# Tuning a minibinder against a Rothia pyridoxamine 5'-phosphate oxidase family protein

The starting design was a 63-residue minibinder, with an N-terminal loop and three helices, modelled against a Rothia protein of the pyridoxamine 5'-phosphate oxidase family (possibly just one domain of it).

Target: MKEGTQSPLTELDEQTCLRLLNNHSIGRLASSLGNKIDLFAVRYVIHKGKIYFQTKPGDTFSSIVVTRKVAFEIDEARFDSVKQVTVYGTAHWYPYDVDIDTELLEEARVASADVMHWVEITPEKVSGRELKLR

Starting binder: SKVFDPYSRDQLLRMLNGFVEVLAEQGETIDTADPERAHSYHMVLAALKDRFPEEHEAFMAAQ

Backbone model:
């Protein structure tokens, strides 16, 4: 028996969470309106501490317009562990193109989209976890 | 503005009803809400009025 209790689940510090957010480009957005919960994959970039992505007209964008509260999540899976970062924040929507560095935002632009809305998330809480698999 | 042209009548009404619910939960009205929420509400309301005037009148009468 090990000398004490070993937890396979540990917290990540903020610096590690931010590094993970910057090193990935696909995440999941959670939003809600009334009793409806939506979970949607998004291509994103980080710029000046905020998360930017595009979304189509529909229930996800409607939730952002009305409630503005969102959760955003990324993960990094390895053979022996999974790291996860969750961001809770407030969304700001843009009716058309954003007045931001367009070359950076092109990394998050969804190709061949018809009408797409840019969304900016201001993080309010960032938490990270690592789950050891082996 | 044409931002909400892709939205159906029912989607616009769900958004407007959602605003009412959020404001009620916060103990606010559209007149006391923060300016960004008030602006979004008025854009959706204007889209409903422009495209679905009968539904707009019904929504306003219920307020």
């Amino acid at each position: 028996m090990k000398e004490g209790t070993q937890s396979p689940l540990t917290e990540l510090d903020e610096q590690t969470c931010l590094r993970l957010l910057n090193n990935h480009s696909i995440g999941r957005l959670a939003s809600s309106l009334g009793n409806k919960i939506d979970l949607f994959a998004v291509r994103y970039v980080i710029h000046k501490g905020k998360i930017y992505f595009q979304t189509k007209p529909g229930d996800t964008f409607s939730s952002i317009v009305v409630t503005r509260k969102v959760a955003f999540e990324i993960d990094e899976a390895r053979f022996d562990s999974v790291k996860q970062v969750t961001v809770y924040g407030t969304a700001h929507w843009y009716p058309y193109d954003v007045d931001i560095d367009t070359e950076l935002l092109e990394e998050a632009r969804v190709a061949s989209a018809d009408v797409m809305h840019w969304v900016e998330i201001t993080p309010e809480k960032v938490s990270g976890r690592e789950l050891k698999l082996r | 503005s044409k931002v909400f042209d892709p939205y159906s009548r029912d989607q616009l009404l769900r958004m407007l009803n959602g605003f009412v619910e959020v404001l009620a939960e916060q103990g606010e009205t559209i007149d006391t809400a923060d300016p960004e929420r008030a602006h979004s509400y008025h854009m959706v309301l204007a889209a409903l009025k422009d495209r679905f005037p009968e539904e707009h009148e019904a929504f306003m009468a219920a307020q």

The binder's opening loop lay along target Pro57, Gly58 and Trp93 to Tyr96. Helix 1 covered the target helix carrying Asp59, Ser62, Val65 and Val66, while helix 2 and the loop before it faced target Arg68, His92 and Trp93.

All structures and outcomes here came from computation, and no affinity was measured. Each mutant was built on and compared with the reference, meaning the best design so far. Substitutions are always in the binder, and the residues they contact are the target's.

## 1. p.His56Tyr

Binder His56, in helix 3, had no lasting contact with the target. The mutant was annotated as affinity-preserving in the prediction, and the reference stayed. Tyrosine made no stable contact either, so the position probably lay too far away to matter.

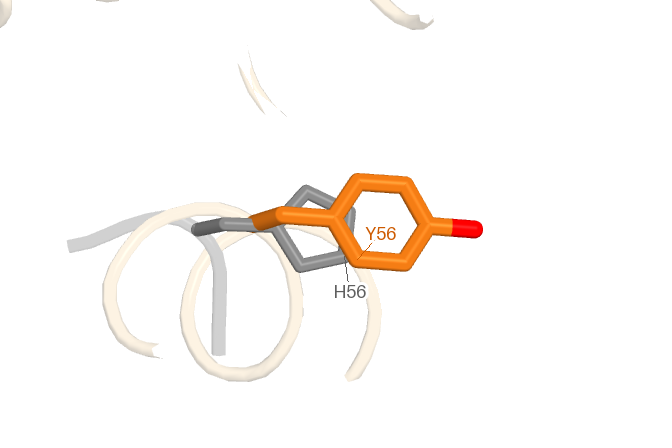
p.His56Tyr, with no target residue close enough to draw; close-ups show old side chains in gray, new ones in orange and target residues in blue. Each close-up shows one of several predicted models, with close polar atoms joined by dashes; the text counts only contacts that most of the models share.

## 2. p.Arg14Val

Binder Arg14, in helix 1, formed a salt bridge with target Asp59. Once the binder took on valine, its predicted engagement was enhanced, and this mutant became the reference.

Val14 gave up the salt bridge and packed against target Leu33. Exposed ion pairs compete with water and restrain flexible side chains, so a compact hydrophobic contact may have been worth more.

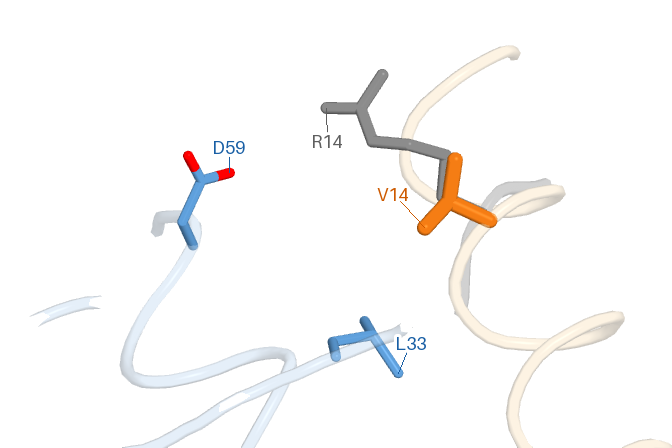
p.Arg14Val with target Leu33 and Asp59.

## 3. p.Lys2Ala

Binder Lys2, in the opening loop, hydrogen-bonded through its backbone to target Tyr96. Compared with the reference, alanine was predicted to reduce affinity and was dropped.

Ala2 held no regular contact. Since alanine has the same backbone groups, the effect was presumably indirect, perhaps a shift in the loop.

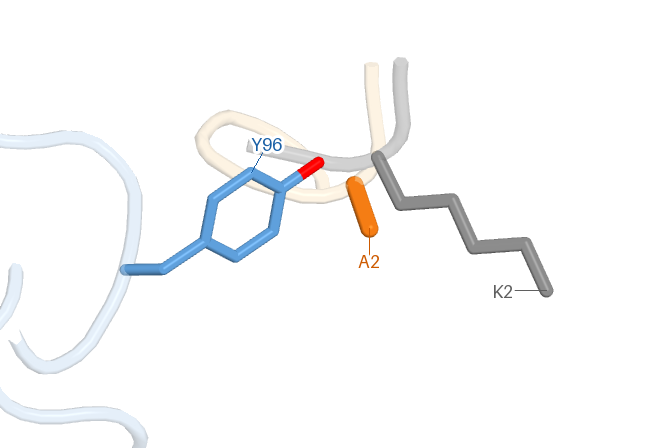
p.Lys2Ala with target Tyr96.

## 4. p.Lys2Pro, p.Ser40Asp and p.Val44Ala

Binder Lys2 bonded to target Tyr96; in helix 2, Ser40 hydrogen-bonded to Trp93 and Val44 grazed Val65. With these substitutions in place, the target was engaged far worse in the model, so none was kept.

Pro2 only brushed Tyr96, Asp40 bonded to and packed on Trp93, and Ala44 lost touch. Binder Tyr7 also traded its bond to target Gly58 for packing on Phe61. Proline's missing backbone NH or a partly buried aspartate could have hurt, but neither was isolated.

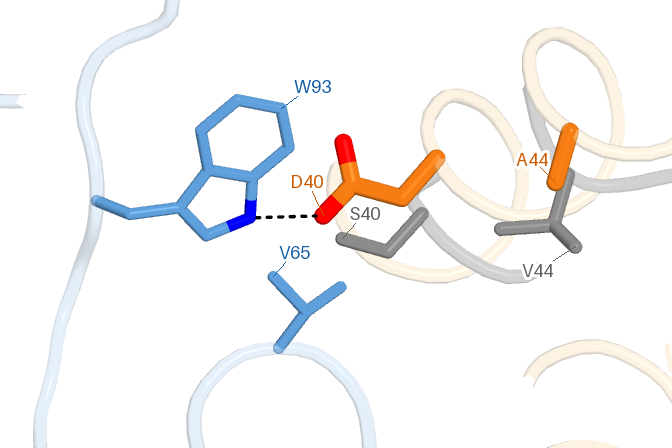
p.Ser40Asp and p.Val44Ala with target Val65 and Trp93.

## 5. p.Phe19Ser

Binder Phe19, in helix 1, rested on target Val65 and Val66. Against the target, the serine mutant was computed to perform far worse than the reference and was discarded.

Ser19 scarcely reached Val66. A small polar side chain probably left the valines poorly covered.

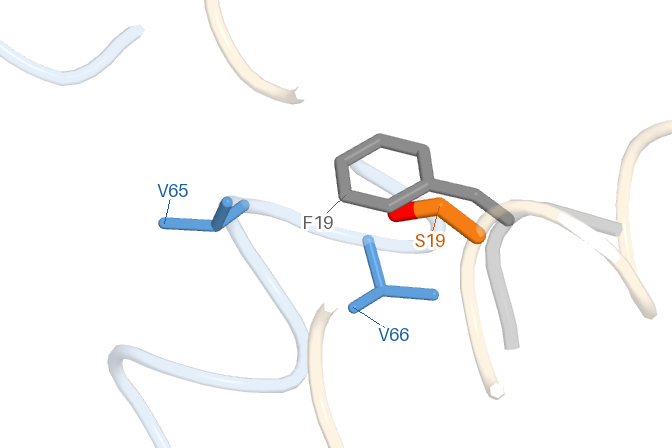
p.Phe19Ser with target Val65 and Val66.

## 6. p.Lys2Val, p.Phe4Ser and p.Phe19Met

Binder Lys2 bonded to target Tyr96, Phe4 lay against Val65 and Trp93, and Phe19 covered Val65 and Val66. The predicted verdict was a large loss, leaving the reference unchanged.

Val2 packed on Trp93 and Met19 still met both valines, but Ser4 had no stable partner. Losing the Phe4 ring was a plausible cause, though the other substitutions and shifts in neighbouring contacts could have contributed.

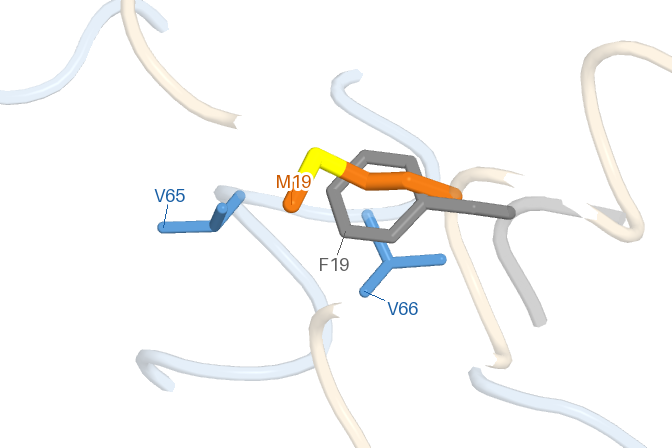
p.Phe19Met with target Val65 and Val66.

## 7. p.Val3Glu, p.Glu36Asp and p.Ala62Gln

Binder Val3 packed on target Trp93 and Pro95. Glu36, in helix 2, leaned on Arg68 and His92, salt-bridging the first and hydrogen-bonding the second, while binder Ala62 had no steady partner. The mutant was annotated as preserving predicted affinity and was not adopted.

Glu3 extended its packing to Tyr96 and His117 but approached the like-charged Asp97. The shorter Asp36 hardly reached its partners, and Gln62 stayed clear. Gains and losses may have cancelled.

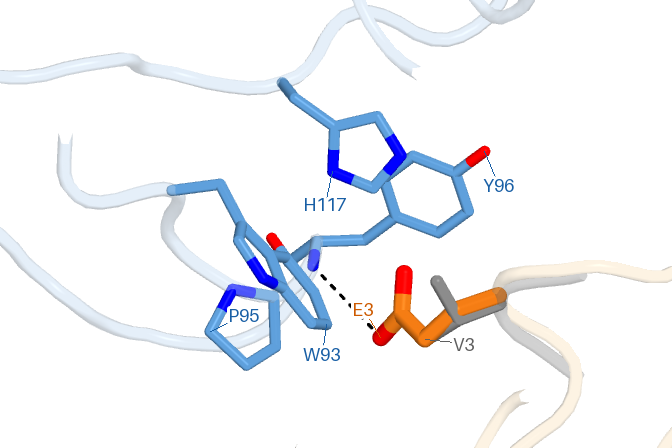
p.Val3Glu with target Trp93, Pro95, Tyr96 and His117.

## 8. p.Pro6Tyr

Binder Pro6, in the opening loop, sat against target Pro57. When the binder took on tyrosine, its expected engagement was preserved, and the reference stood.

Tyr6 reached Tyr96 and Val115 as well as Pro57. The wider contact brought no evident benefit, possibly because the loop lost proline's rigidity.

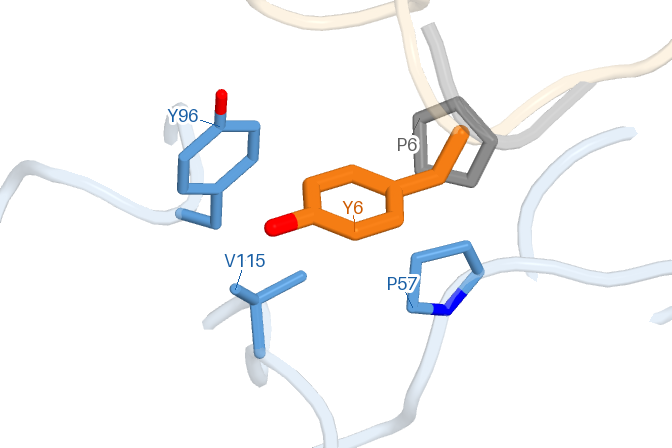
p.Pro6Tyr with target Pro57, Tyr96 and Val115.

## 9. p.Phe4Ile

Binder Phe4 spanned target Val65 and Trp93. Relative to the reference, isoleucine was predicted to reduce affinity sharply and was rejected.

The mutant could not be placed reliably on the target. Hydrophobicity alone was apparently insufficient, and the site may have needed the reach and flat face of a ring.

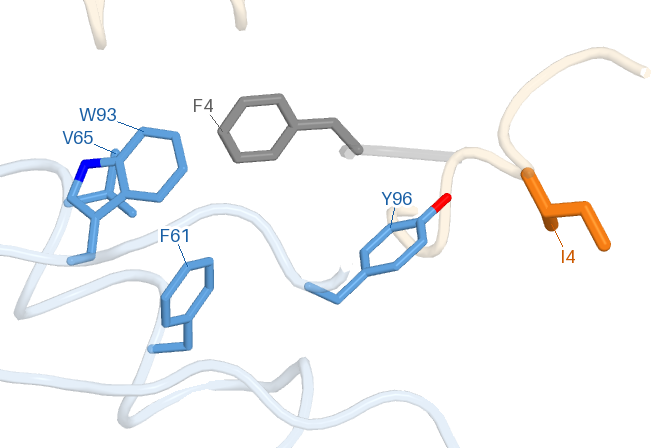
p.Phe4Ile, laid onto the earlier design's pose, with target Phe61, Val65, Trp93 and Tyr96.

## 10. p.Ser40Ile

Binder Ser40 hydrogen-bonded to target Trp93. With isoleucine in place, the target was engaged about as well in the model, and the reference was retained.

Ile40 packed on Pro95, and binder Gln11 picked up bonds to the backbone of target Gly58 and Asp59. Meanwhile, binder Lys2, Val3 and Asp34 lost their links to target Tyr96, Trp93 and Arg68, respectively. This looked like an even trade.

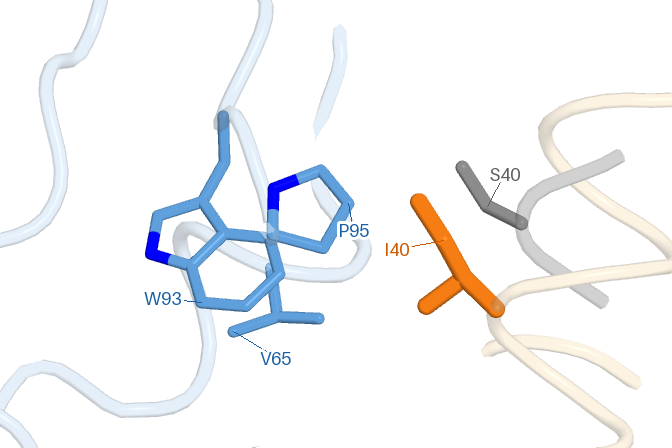
p.Ser40Ile with target Val65, Trp93 and Pro95.

## 11. p.Met15Phe

Binder Met15, in helix 1, nestled against target Ser62 and Val66. The phenylalanine mutant was computed to perform far worse than the reference and was set aside.

No dependable binding mode emerged. Methionine's slim, flexible chain probably fitted against the target helix in a way that a rigid ring could not.

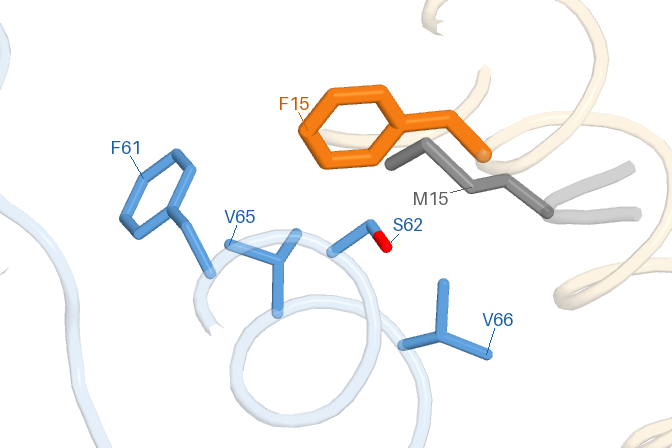
p.Met15Phe with target Phe61, Ser62, Val65 and Val66.

## 12. p.Lys2Phe, p.Val3Ala and p.Met15Tyr

Binder Lys2 bonded to target Tyr96, Val3 touched Trp93 and Pro95, and Met15 met Ser62 and Val66. The computed verdict was a heavy loss, and nothing was carried forward.

The mutant's placement was uncertain. Another ring at position 15 echoed mutant 11, although the loop substitutions may have shared the blame.

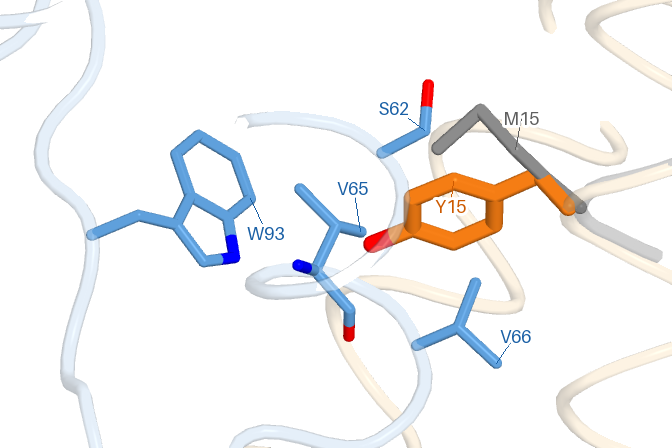
p.Met15Tyr, laid onto the earlier design's pose, with target Ser62, Val65, Val66 and Trp93.

## 13. p.Gly18Leu

Binder Gly18, in helix 1, lightly touched target Leu33 and Val66. The prediction annotated this mutant as strongly affinity-lowering, so glycine stayed.

Leu18 packed on Leu33, but binder Met15 and Arg37 both lost their hold on target Val66. The added bulk probably propped the binder away from the target helix.

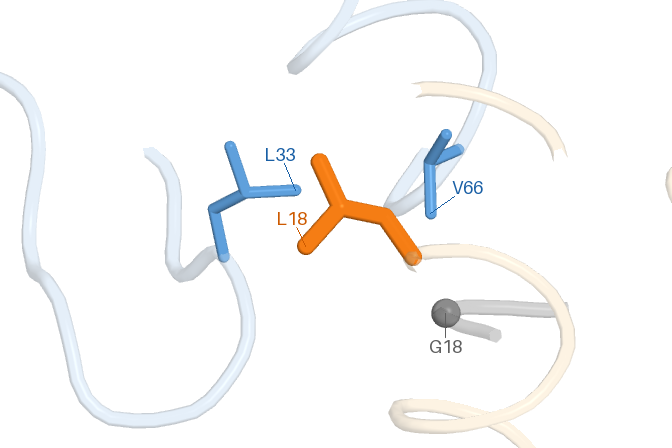
p.Gly18Leu with target Leu33 and Val66.

## 14. p.Asp34Gln

Binder Asp34, in the loop before helix 2, formed a salt bridge with target Arg68. On taking glutamine, the binder's predicted engagement was impaired, and the substitution was dropped.

Gln34 only skimmed Arg68. The missing negative charge was the likely cost, although mutant 10 had kept that charge and tolerated losing the bridge itself.

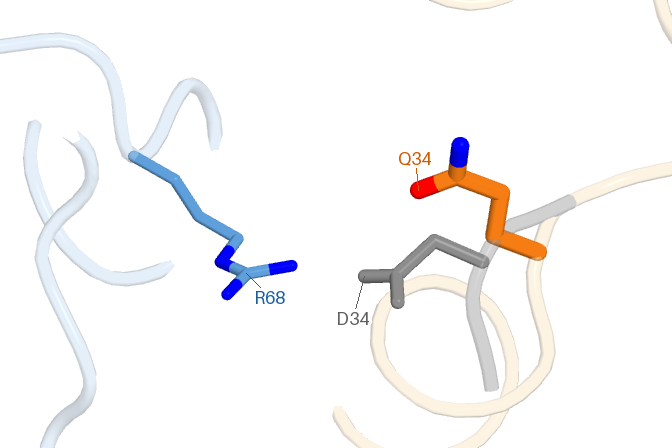
p.Asp34Gln with target Arg68.

## 15. p.Tyr7His, p.Gln11Ile and p.Met15Asp

Binder Tyr7 packed on target Pro57 and bonded to the Gly58 backbone, Gln11 in helix 1 had no consistent partner, and Met15 met Ser62 and Val66. Compared with the reference, this mutant was predicted to reduce affinity greatly and was discarded.

It yielded no trustworthy complex. A charge at the largely nonpolar Met15 site was one suspect, but the substitutions could not be separated.

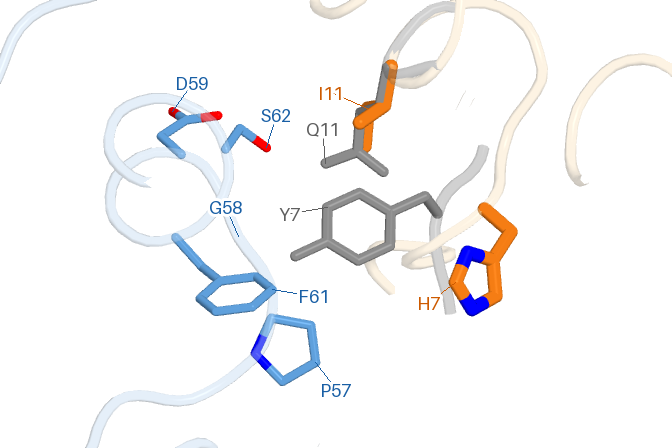
p.Tyr7His and p.Gln11Ile, laid onto the earlier design's pose, with target Pro57, Gly58, Asp59, Phe61 and Ser62.

## 16. p.Met15Trp, p.Glu36Thr and p.Arg37Phe

Binder Met15 lay on target Ser62 and Val66, Glu36 held Arg68 and His92, and Arg37 in helix 2 bonded to the backbone of Val66 and Thr67. With these substitutions in place, modelled engagement was far worse, and the reference remained.

No convincing pose was found. Tryptophan may have overfilled position 15, while the other replacements removed charged groups that had anchored helix 2.

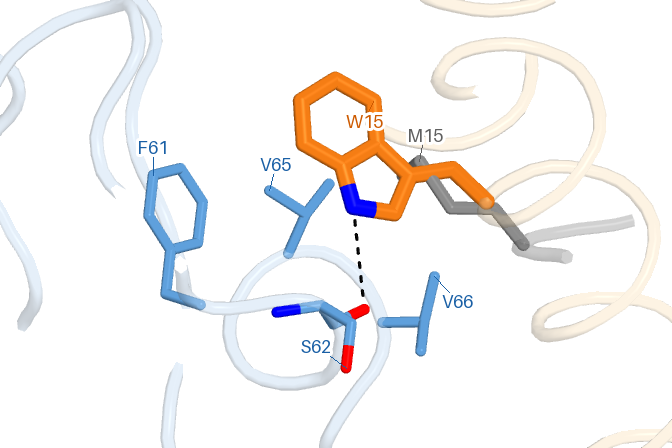
p.Met15Trp with target Phe61, Ser62, Val65 and Val66.

## 17. p.Val3Ile, p.Tyr7Leu and p.Asp34Glu

Binder Val3 touched target Trp93 and Pro95, Tyr7 engaged Pro57 and Gly58, and Asp34 paired with Arg68. The mutant was predicted to perform worse than the reference and was not kept.

Ile3 added Phe61 and His117, and Glu34 retained the salt bridge. Leu7 packed on Pro57 and Gly58 without tyrosine's hydrogen bond. That loss may have mattered, as may the lost packing of binder Glu36 on target Arg68 and His92.

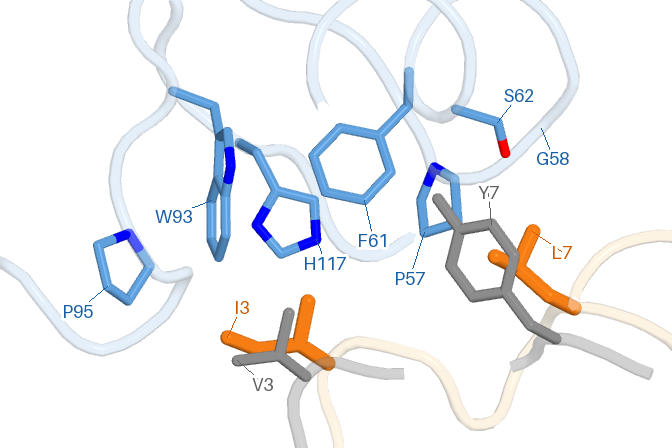
p.Val3Ile and p.Tyr7Leu with target Pro57, Gly58, Phe61, Trp93, Pro95 and His117.

## 18. p.Phe4Leu, p.Phe19Tyr and p.Glu36Ala

Binder Phe4 contacted target Val65 and Trp93, Phe19 covered Val65 and Val66, and Glu36 held Arg68 and His92. The modelled verdict was a large loss, so the reference stood.

The mutant could not be positioned with confidence. An aliphatic residue at position 4 recalled mutant 9, but the added hydroxyl at 19 or missing carboxylate at 36 could also have hurt.

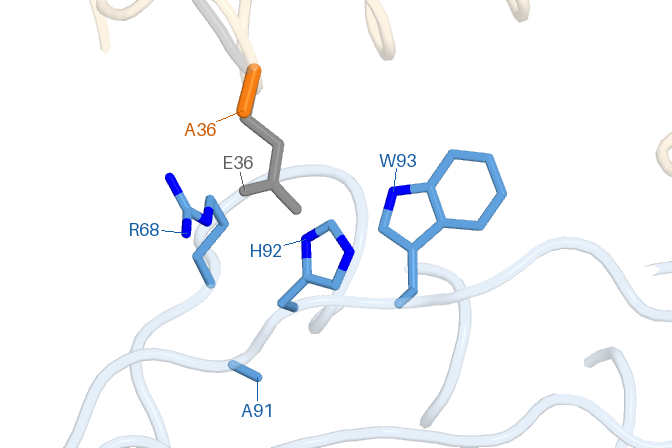
p.Glu36Ala, laid onto the earlier design's pose, with target Arg68, Ala91, His92 and Trp93.

## 19. p.Gln11Arg, p.Pro35Ala and p.Phe59Trp

Binder Gln11, Pro35 (helix 2) and Phe59 (helix 3) all lacked persistent target contacts. The mutant was annotated as enhancing predicted affinity and became the reference.

Arg11 packed against target Asp59, formed a salt bridge with it, and hydrogen-bonded to its backbone and to Ser62. Binder Ala35 and Trp59 stayed off the interface. Arginine was thus the likeliest contributor, though it was never tested alone. The gain came despite lost contacts from binder Lys2 and Pro6, and binder Arg37 nearing the like-charged target Arg68.

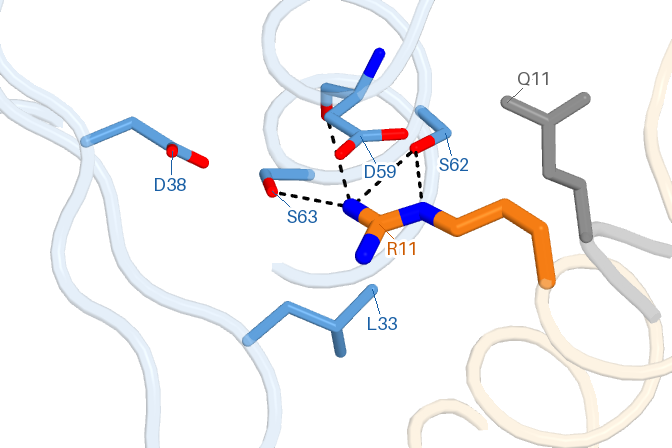
p.Gln11Arg with target Leu33, Asp38, Asp59, Ser62 and Ser63.

## The resulting design

Mutant 19 was the best overall, carrying p.Gln11Arg, p.Arg14Val, p.Pro35Ala and p.Phe59Trp. It was predicted to bind far better than the starting design, with a confidently modelled interface.

Final binder: SKVFDPYSRDRLLVMLNGFVEVLAEQGETIDTADAERAHSYHMVLAALKDRFPEEHEAWMAAQ

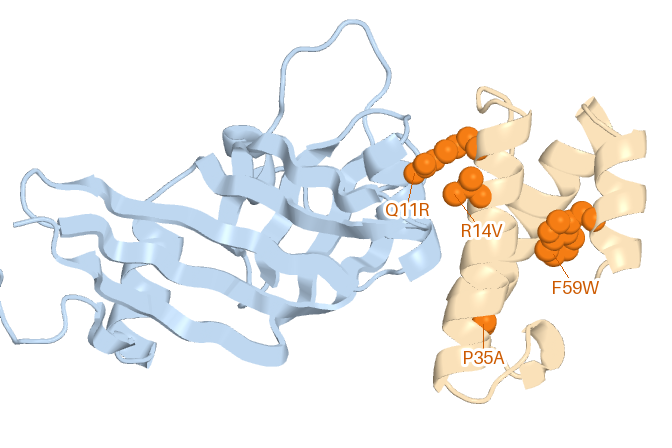
The whole final complex, with the target in pale blue, the binder in pale orange and side chains that differ from the start as orange spheres.

## What this target wants from a binder

The predictions favored a closely fitted hydrophobic core over target Val65, Val66 and Trp93: phenylalanine at binder positions 4 and 19, flexible methionine at 15 and glycine at 18. They disfavored isoleucine at 4, serine at 19 and bulk at 18, and every mutant with a ring or charge at 15 fared badly.

Around that core, they favored binder Val14 against target Leu33 and, probably, Arg11 reaching Asp59 and Ser62. An acid at binder position 34 suited target Arg68, and Lys2 was preferred to alanine. Binder Tyr7, Glu36 and Arg37 made polar contacts that looked worth keeping, though none was changed alone. Positions 6, 40 and 56 each tolerated a substitution without predicted benefit, and extra contact was no guarantee of a gain.